The target is the immunity protein Imm1 from Actinosynnema.

Target sequence: MVTRLRISHQRGKPILAASVAELDAAIDLISGDSARQECPSMVEITIEEDPYGHAYIDAGIGVEQGFVHLNGPDTYRTTVGDPNAAGTVLYDCCGNGEDVPAREEVPLATVHAVLAAFLAHDGLIPDDHPDLHLSPTG

Starting minibinder sequence: SRERRELLATARALKEFFERENLPQYKGLIENAELMIEIYSGDGGDDEDELKSYQRTLKRFSQTAAIRAQ

Folding the sequences together gives this model.
């Protein structure tokens, strides 16, 4: 059984990724779009066979930085970069302005790693993943 | 249904909140909330997948509202 990620980017067809190579290529494509925009893109990532299931990711994919929100059935985990960073950063989610705490921004390489873990674990990233931290749901 | 009523109430509250903020970056959020209000105020909106998708969208909007309200 091969898990495929479904990445909802802009209002076009979703991007499907069944391997790390395909996932990295998708991230690079979205990062390229972010470089041409006033603010970076934010996308929704689900398991293709169960797009409305329990676990999904909202991911910011900028040029040098991004973030991950892992939405689980009982938990909400986020990346944390500088925990003392103040303020927010604006991301573009299909034309909607979304404010994200600046402390959640991490290097894009970290976003690559977390999304690869999402694929590798069929959406069930272990509780002890070093780049994800429990956060109150909004 | 209960889920439809809760979604409608949330969409209305978020629309009012973001209209008060009156910032151009929230225009899309307001338009989406207005669409949800239109769909779920009438007899439509029976698609379960569409309902779940809107619930996720409103969760993101609620997170933005909570950040702005701090």
């Amino acid at each position: 059984m091969v898990t495929r990620l479904r990445i909802s980017h802009q209002r076009g067809k979703p991007i499907l990724a069944a391997s790390v190579a395909e996932l990295d290529a998708a991230i690079d494509l979205i990062s390229g779009d972010s470089a041409r925009q006033e603010c970076p893109s934010m996308v929704e990532i689900t398991i293709e066979e169960d797009p409305y299931g329990h676990a999904y990711i909202d991911a910011g994919i900028g040029v040098e930085q991004g973030f991950v929100h892992l939405n689980g059935p009982d938990t909400y985990r986020t990346t944390v970069g500088d925990p003392n960073a103040a303020g927010t950063v604006l991301y573009d989610c299909c034309g909607n302005g979304e404010d994200v705490p600046a402390r959640e921004e991490v290097p894009l390489a970290t976003v690559h790693a977390v999304l690869a873990a999402f694929l590798a674990h069929d959406g069930l990233i272990p509780d002890d993943h070093p780049d994800l931290h429990l956060s109150p749901t909004g | 249904s209960r889920e439809r009523r809760e979604l409608l109430a949330t969409a209305r509250a978020l629309k009012e909140f973001f209209e008060r903020e009156n910032l151009p970056q929230y225009k899309g959020l307001i338009e989406n909330a207005e669409l949800m209000i239109e769909i779920y105020s009438g007899d439509g909106g029976d698609d379960e997948d569409e309902l779940k998708s809107y619930q996720r969208t409103l969760k993101r909007f609620s997170q933005t509202a909570a950040i702005r309200a701090q």

All structures here are modeled, and the effects on binding are estimates that no experiment has tested.

For the S53K/R56M variant, binding to the target is predicted to deteriorate. In the starting design, which remains the reference, Arg56 on binder helix 3 forms a salt bridge with target Glu44, hydrogen-bonds to the backbone of Pro51 and Gly53, and lies against Tyr52 and Tyr56. Binder Ser53 only grazes target Tyr52. Methionine cannot make arginine's polar bonds, a plausible cause, but the variant has no reliable placement and the swaps are not separated.

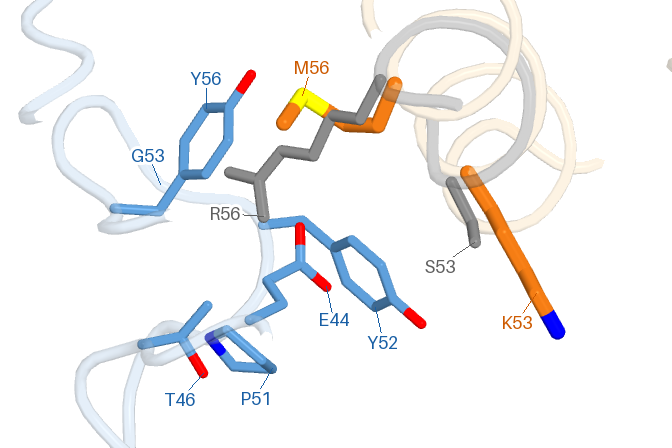
S53K/R56M overlaid on the earlier pose near target Glu44, Pro51, Tyr52, Gly53 and Tyr56, with old side chains gray, new ones orange and target residues blue. Dashes in these pictures mark polar contacts in a single prediction; the text goes by what most predictions agree on, which may be fewer bonds.

Once K52I/I67V is introduced, the binder is expected to bind more tightly, and this variant becomes the reference. On helix 3, Ile52 rests against target Tyr52 as lysine did, perhaps suiting the ring better as a compact, uncharged partner. The smaller Val67 keeps the contact with target Pro101 and trades Asp99 for Thr88. Either swap could be responsible.

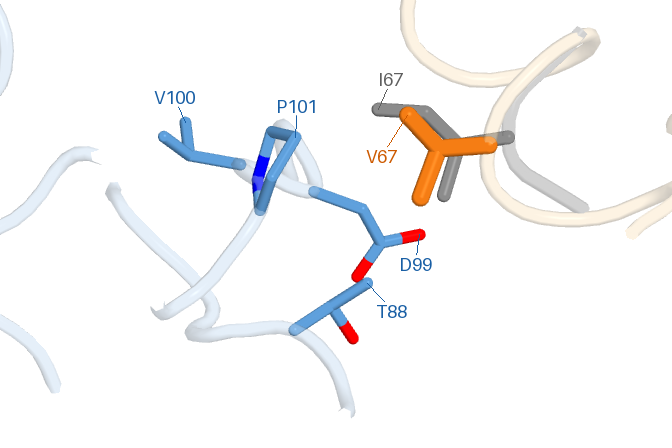
I67V beside target Thr88, Asp99 and Pro101.

Predicted binding under D49I is severely impaired. Asp49 on binder helix 3 also touches target Tyr52, and with isoleucine there the binder finds no dependable position. That contact alone does not explain the loss, but more hydrophobicity around this tyrosine is evidently not always helpful.

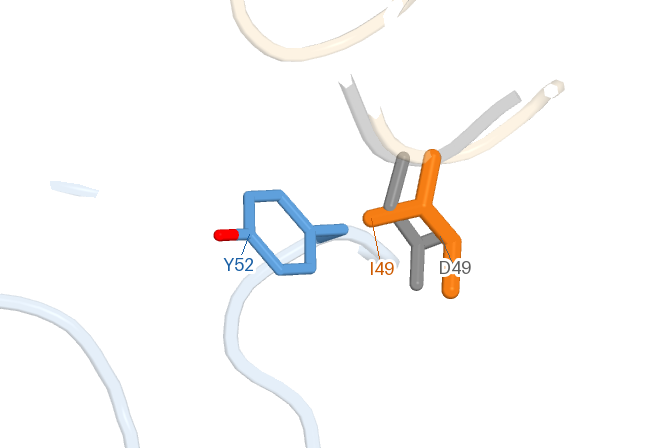
D49I beside target Tyr52.

Carrying Y26K/L29F, the binder is expected to attach much less firmly. On helix 2 of the reference, Tyr26 hydrogen-bonds to target Asp99, while Leu29 lies against target Asn96 and Gly97 and bonds to Asn96 through its backbone. The variant's placement is uncertain. Flexible lysine may miss the tyrosine's bond, or phenylalanine may crowd the target strand.

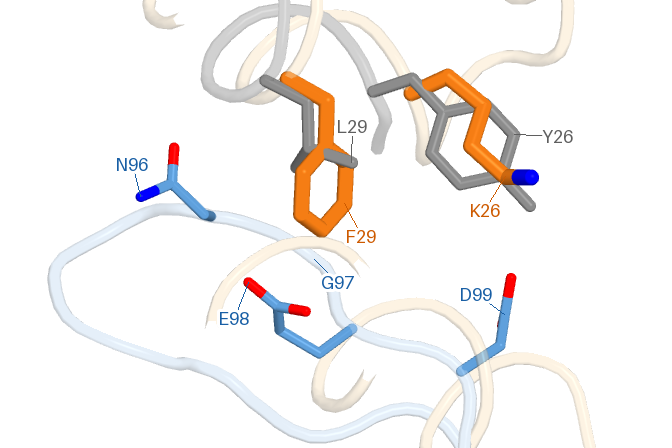
Y26K/L29F overlaid on the earlier pose along target Asn96 to Asp99.

R56F in the binder gives a far poorer predicted binder than the reference. There, Arg56 hydrogen-bonds to the backbone of target Pro51 and Tyr52 and leans on Tyr52 and Tyr56. Phenylalanine might seem a good neighbor for tyrosines, but it has no donor for backbone carbonyls, which may be why no convincing complex emerges.

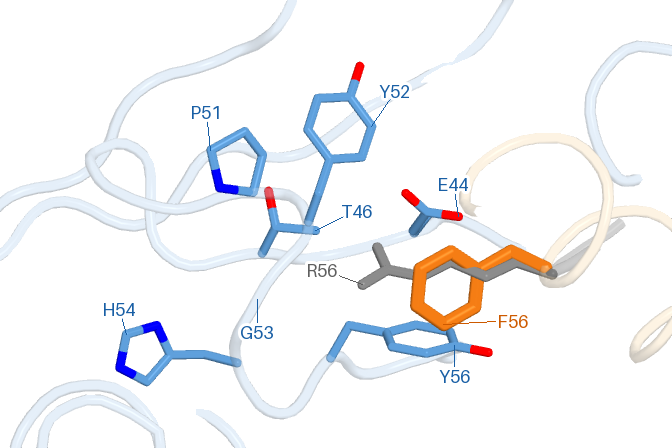
R56F overlaid on the earlier pose near target Pro51, Tyr52 and Tyr56.

With Q25N/I52L, modeled binding drops sharply. Binder Gln25, on helix 2, contacts target Leu90 and pairs backbone to backbone with target Gly97, while binder Ile52 meets target Tyr52. Both swaps look conservative, yet the variant cannot be placed reliably. Asparagine's shorter reach or leucine's different branching could be the cause.

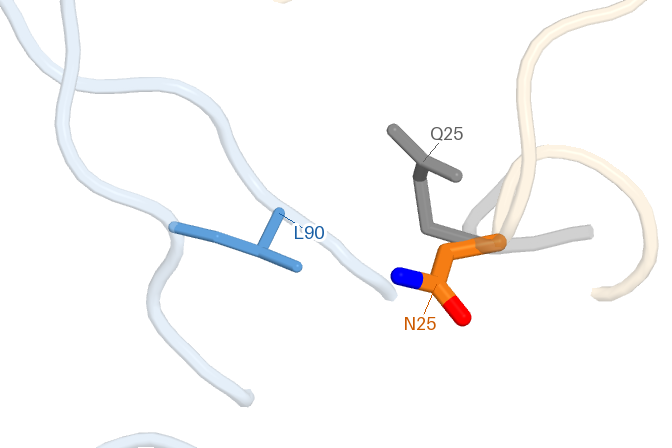
Q25N overlaid on the earlier pose beside target Leu90.

For the R56L/Q63F variant, computed binding deteriorates greatly. Both helix 3 swaps remove hydrogen-bonding groups: Arg56 bonds to the target loop at Pro51 and Tyr52, and Gln63 to target Tyr76. No clear binding mode remains. The result fits a need for arginine at position 56, although Phe63 may share the blame.

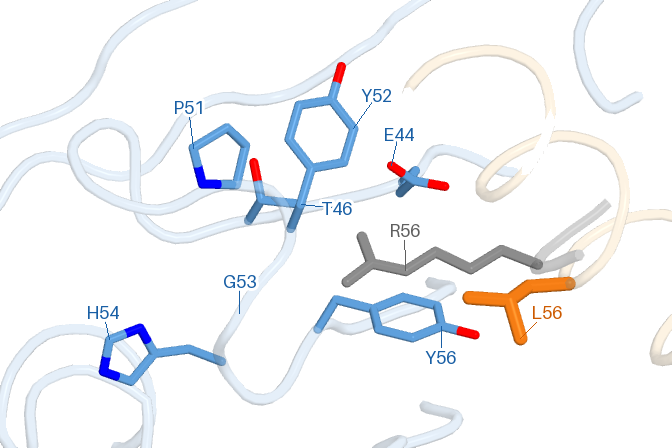
R56L overlaid on the earlier pose near target Pro51, Tyr52 and Tyr56.

Once Q25Y is introduced, the binder is predicted to bind more loosely. Tyr25 still touches target Leu90, but the backbone hydrogen bond to target Gly97 disappears. A side chain can thus cost a main-chain bond, perhaps because fitting the ring displaces helix 2.

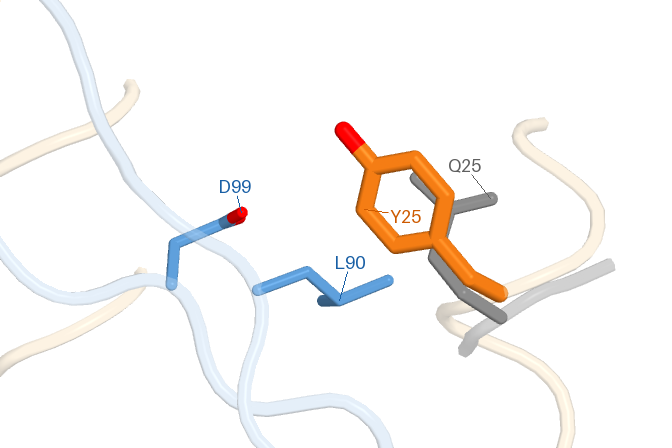
Q25Y near target Leu90 and Asp99.

Modeled binding under Q25E/V67L is strongly impaired. The reference's contacts, Gln25 with target Leu90 and Gly97 and Val67 with target Thr88 and Pro101, give way to an uncertain arrangement. Glutamate brings negative charge toward an already acidic strand, and leucine may fit poorly in valine's space, but the two effects cannot be told apart.

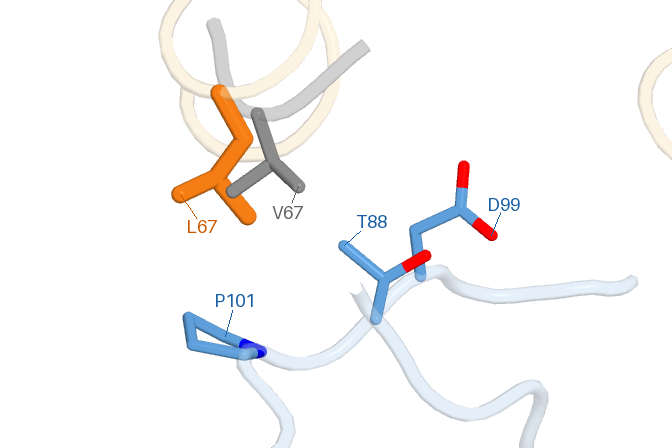
V67L beside target Thr88, Asp99 and Pro101.

Carrying I30V/I52K, the binder is expected to attach less firmly. Position 30 on helix 2 makes no lasting target contact with either residue, and the restored Lys52 still meets target Tyr52. Binder Arg60 shifts from target Asp58 to Met42. The outcome is consistent with a preference for Ile52, though Val30 might instead loosen the binder's own fold.

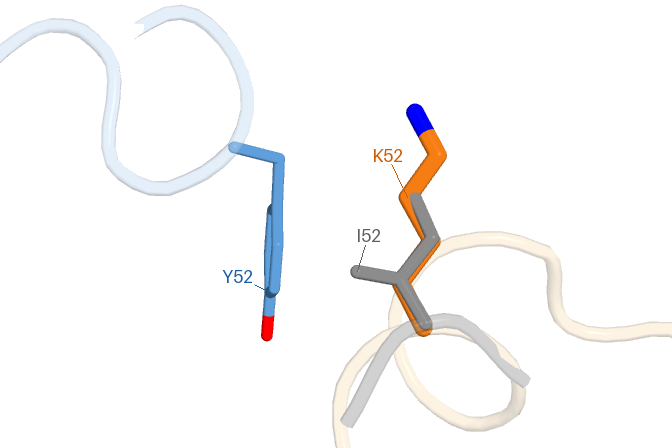
I52K beside target Tyr52.

Q63R in the binder gives a far better predicted binder, and the swap joins K52I/I67V in the reference. Gln63 hydrogen-bonds to target Tyr76, whereas Arg63 lies against that ring and hydrogen-bonds to target Asn71, which loses its bond to binder Lys59. Arginine's length and flat guanidinium group plausibly let one side chain engage both target residues.

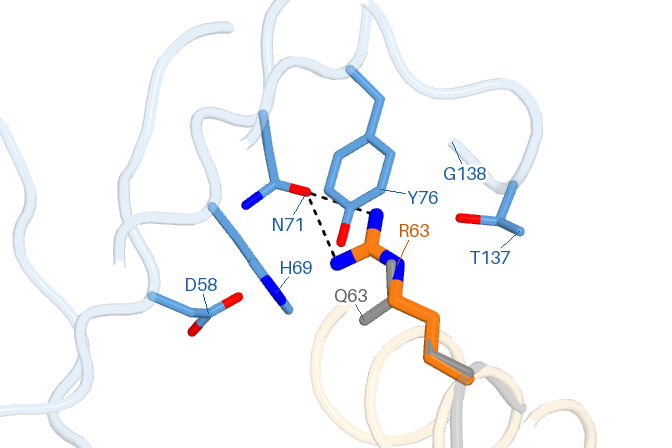
Q63R among target His69, Asn71 and Tyr76.

With N32D, modeled binding drops. Residue 32 on helix 2 keeps its hydrogen bond to target Asn96, and binder Thr64 even gains one to target Glu98, so the contacts do not explain the decline. One possibility is that added negative charge is unwelcome near target Glu98 and Asp99.

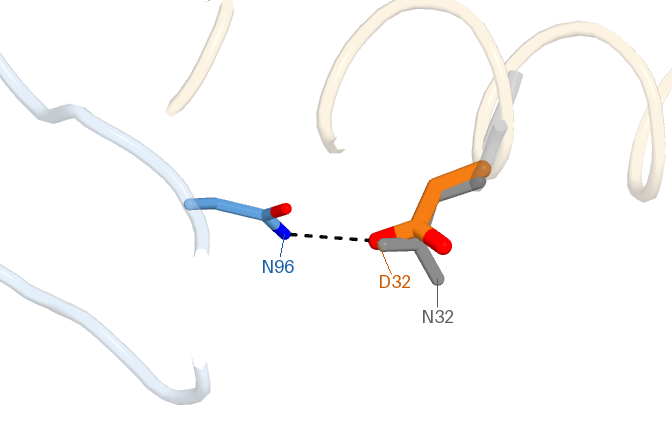
N32D beside target Asn96.

For the R63F variant, binding is predicted to deteriorate markedly. Phenylalanine could in principle stack on target Tyr76, but it cannot replace Arg63's hydrogen bond to target Asn71, and the binder no longer settles into a definite position. Since glutamine and arginine each find a polar partner here, the site appears to favor hydrogen bonding.

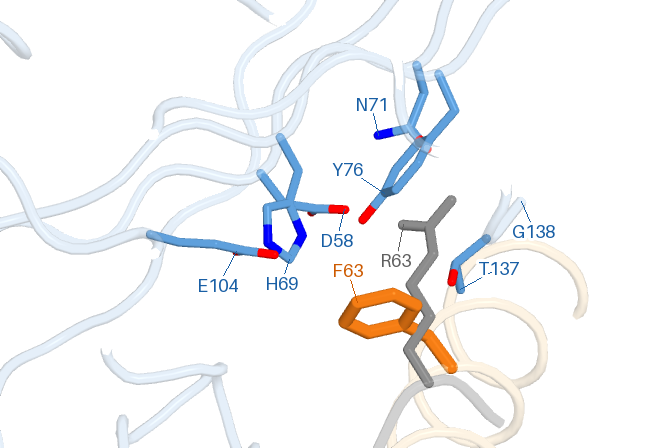
R63F among target His69, Asn71 and Tyr76.

Once Y26R/F61E is introduced, the binder is expected to bind far more loosely. In the reference, Tyr26 bonds to target Asp99 and Phe61, on helix 3, covers target Asn96 and Glu98. The variant yields no trustworthy arrangement. Glu61 would put a carboxylate next to target Glu98, suggesting repulsion, but losing Tyr26 may matter too.

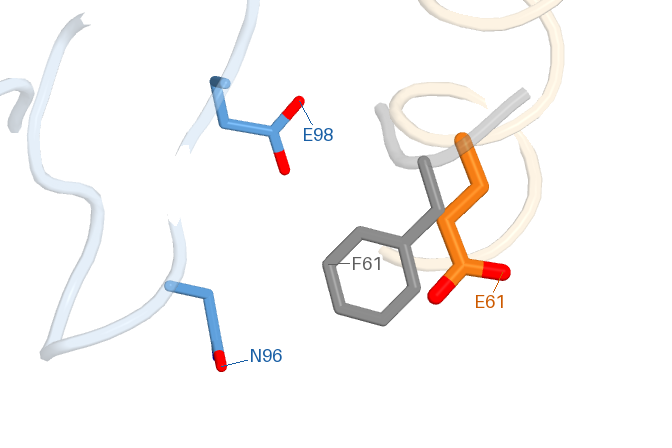
F61E beside target Asn96 and Glu98.

Predicted binding under L29H is improved, and the swap is carried into the reference. His29 keeps leucine's contacts with target Asn96 and Gly97, including the bond from its own backbone, and adds hydrogen bonds to the Gly97 backbone and to Glu98. Elsewhere, binder Thr64 gains a bond to target Glu98, while binder Asn32 loses its bond to Asn96. Histidine seems to fill leucine's space while also satisfying the strand's polar groups.

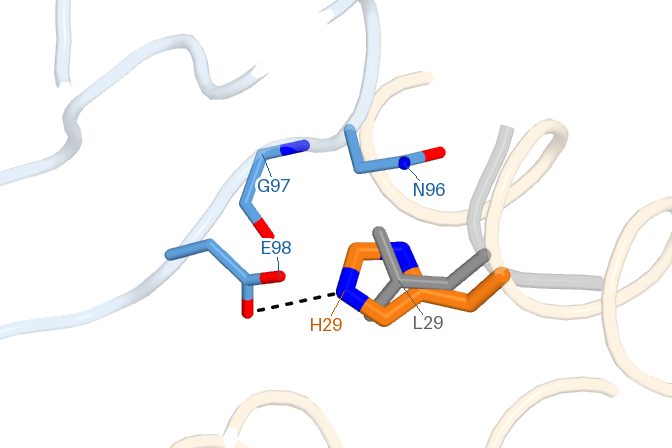
L29H along target Asn96, Gly97 and Glu98.

Carrying R56W, the binder is expected to attach much less firmly. Trp56 touches target Tyr56, Gly72 and Pro73 but gives up arginine's bonds to the backbone of Pro51 and Gly53. Binder Ser53 now meets target Tyr52, while binder Thr64 and Arg68 lose hold of target Asp99. The bulky ring may shift helix 3, disturbing contacts several turns away.

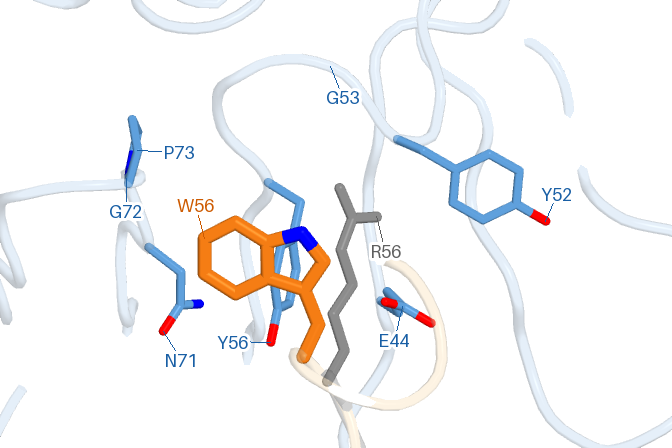
R56W among target Gly53, Tyr56, Gly72 and Pro73.

F61L in the binder gives a far poorer predicted binder than the reference. Unlike Phe61, which lies on target Asn96 and Glu98, leucine makes no persistent target contact, and binder His29 loses its hydrogen bonds to those same residues. Binder Arg60 leaves target Met42 and gains salt bridges to Glu44 and Asp58, without making up the loss. The ring may both reach the strand and hold it in place for His29.

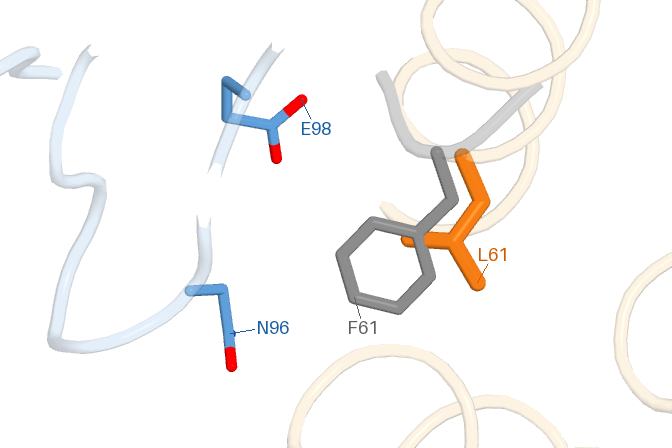
F61L beside target Asn96 and Glu98.

With R63Q, modeled binding holds about steady, and the reference keeps Arg63. Gln63 again bonds to target Tyr76, and binder Lys59 recovers target Asn71. Binder Arg60 moves from target Glu98 to Glu44 and Asp58, and binder His29 loses its backbone bond to target Asn96. The contacts do not readily explain why reversing a large gain costs so little, but His29 is now present, so the value of Arg63 may depend on its background.

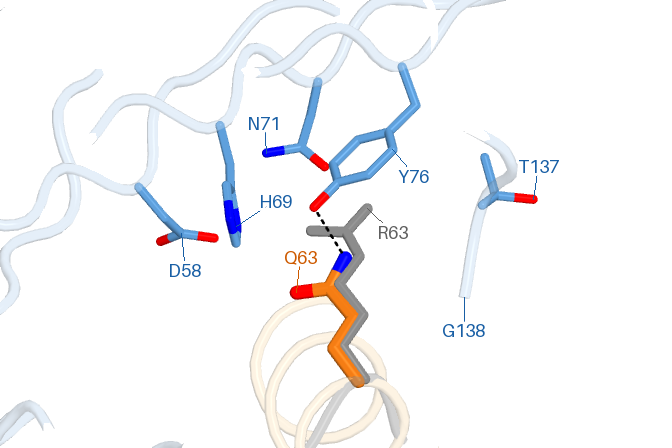
R63Q among target Asp58, Asn71 and Tyr76.

The best design overall carries L29H/K52I/Q63R/I67V. Its interface is modeled with confidence, and it is predicted to bind far better than the start.

Final sequence: SRERRELLATARALKEFFERENLPQYKGHIENAELMIEIYSGDGGDDEDELISYQRTLKRFSRTAAVRAQ

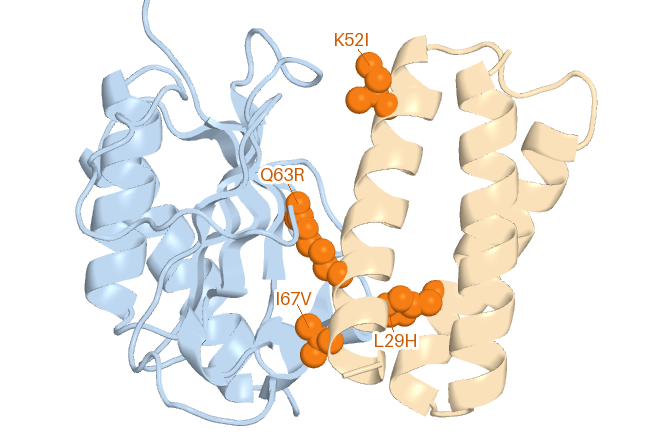
The final complex, with the target pale blue, the binder pale orange and the side chains changed by L29H/K52I/Q63R/I67V as orange spheres.

The predictions favor a binder whose helices 2 and 3 both engage the target strand from Asn96 to Asp99. On the binder, that means glutamine at 25 with its backbone bond intact, a hydrogen-bonding histidine at 29 and an aromatic ring at 61, supported by polar bonds from Tyr26 and Thr64, neither of which is swapped alone. Position 56 is best served by arginine, which bonds to the backbone of the target's Pro51 to Gly53 loop. Position 63 calls for a polar side chain near target Asn71 and Tyr76: arginine, or about equally glutamine once His29 is present. Binder Ile52 and Val67 are favored as a pair, against target Tyr52 and Pro101 respectively.

The predictions disfavor hydrophobic replacements at binder positions 49, 56 and 63, a bulky ring at 25 and a smaller side chain at 61. Added negative charge near the target's acidic strand also appears best avoided.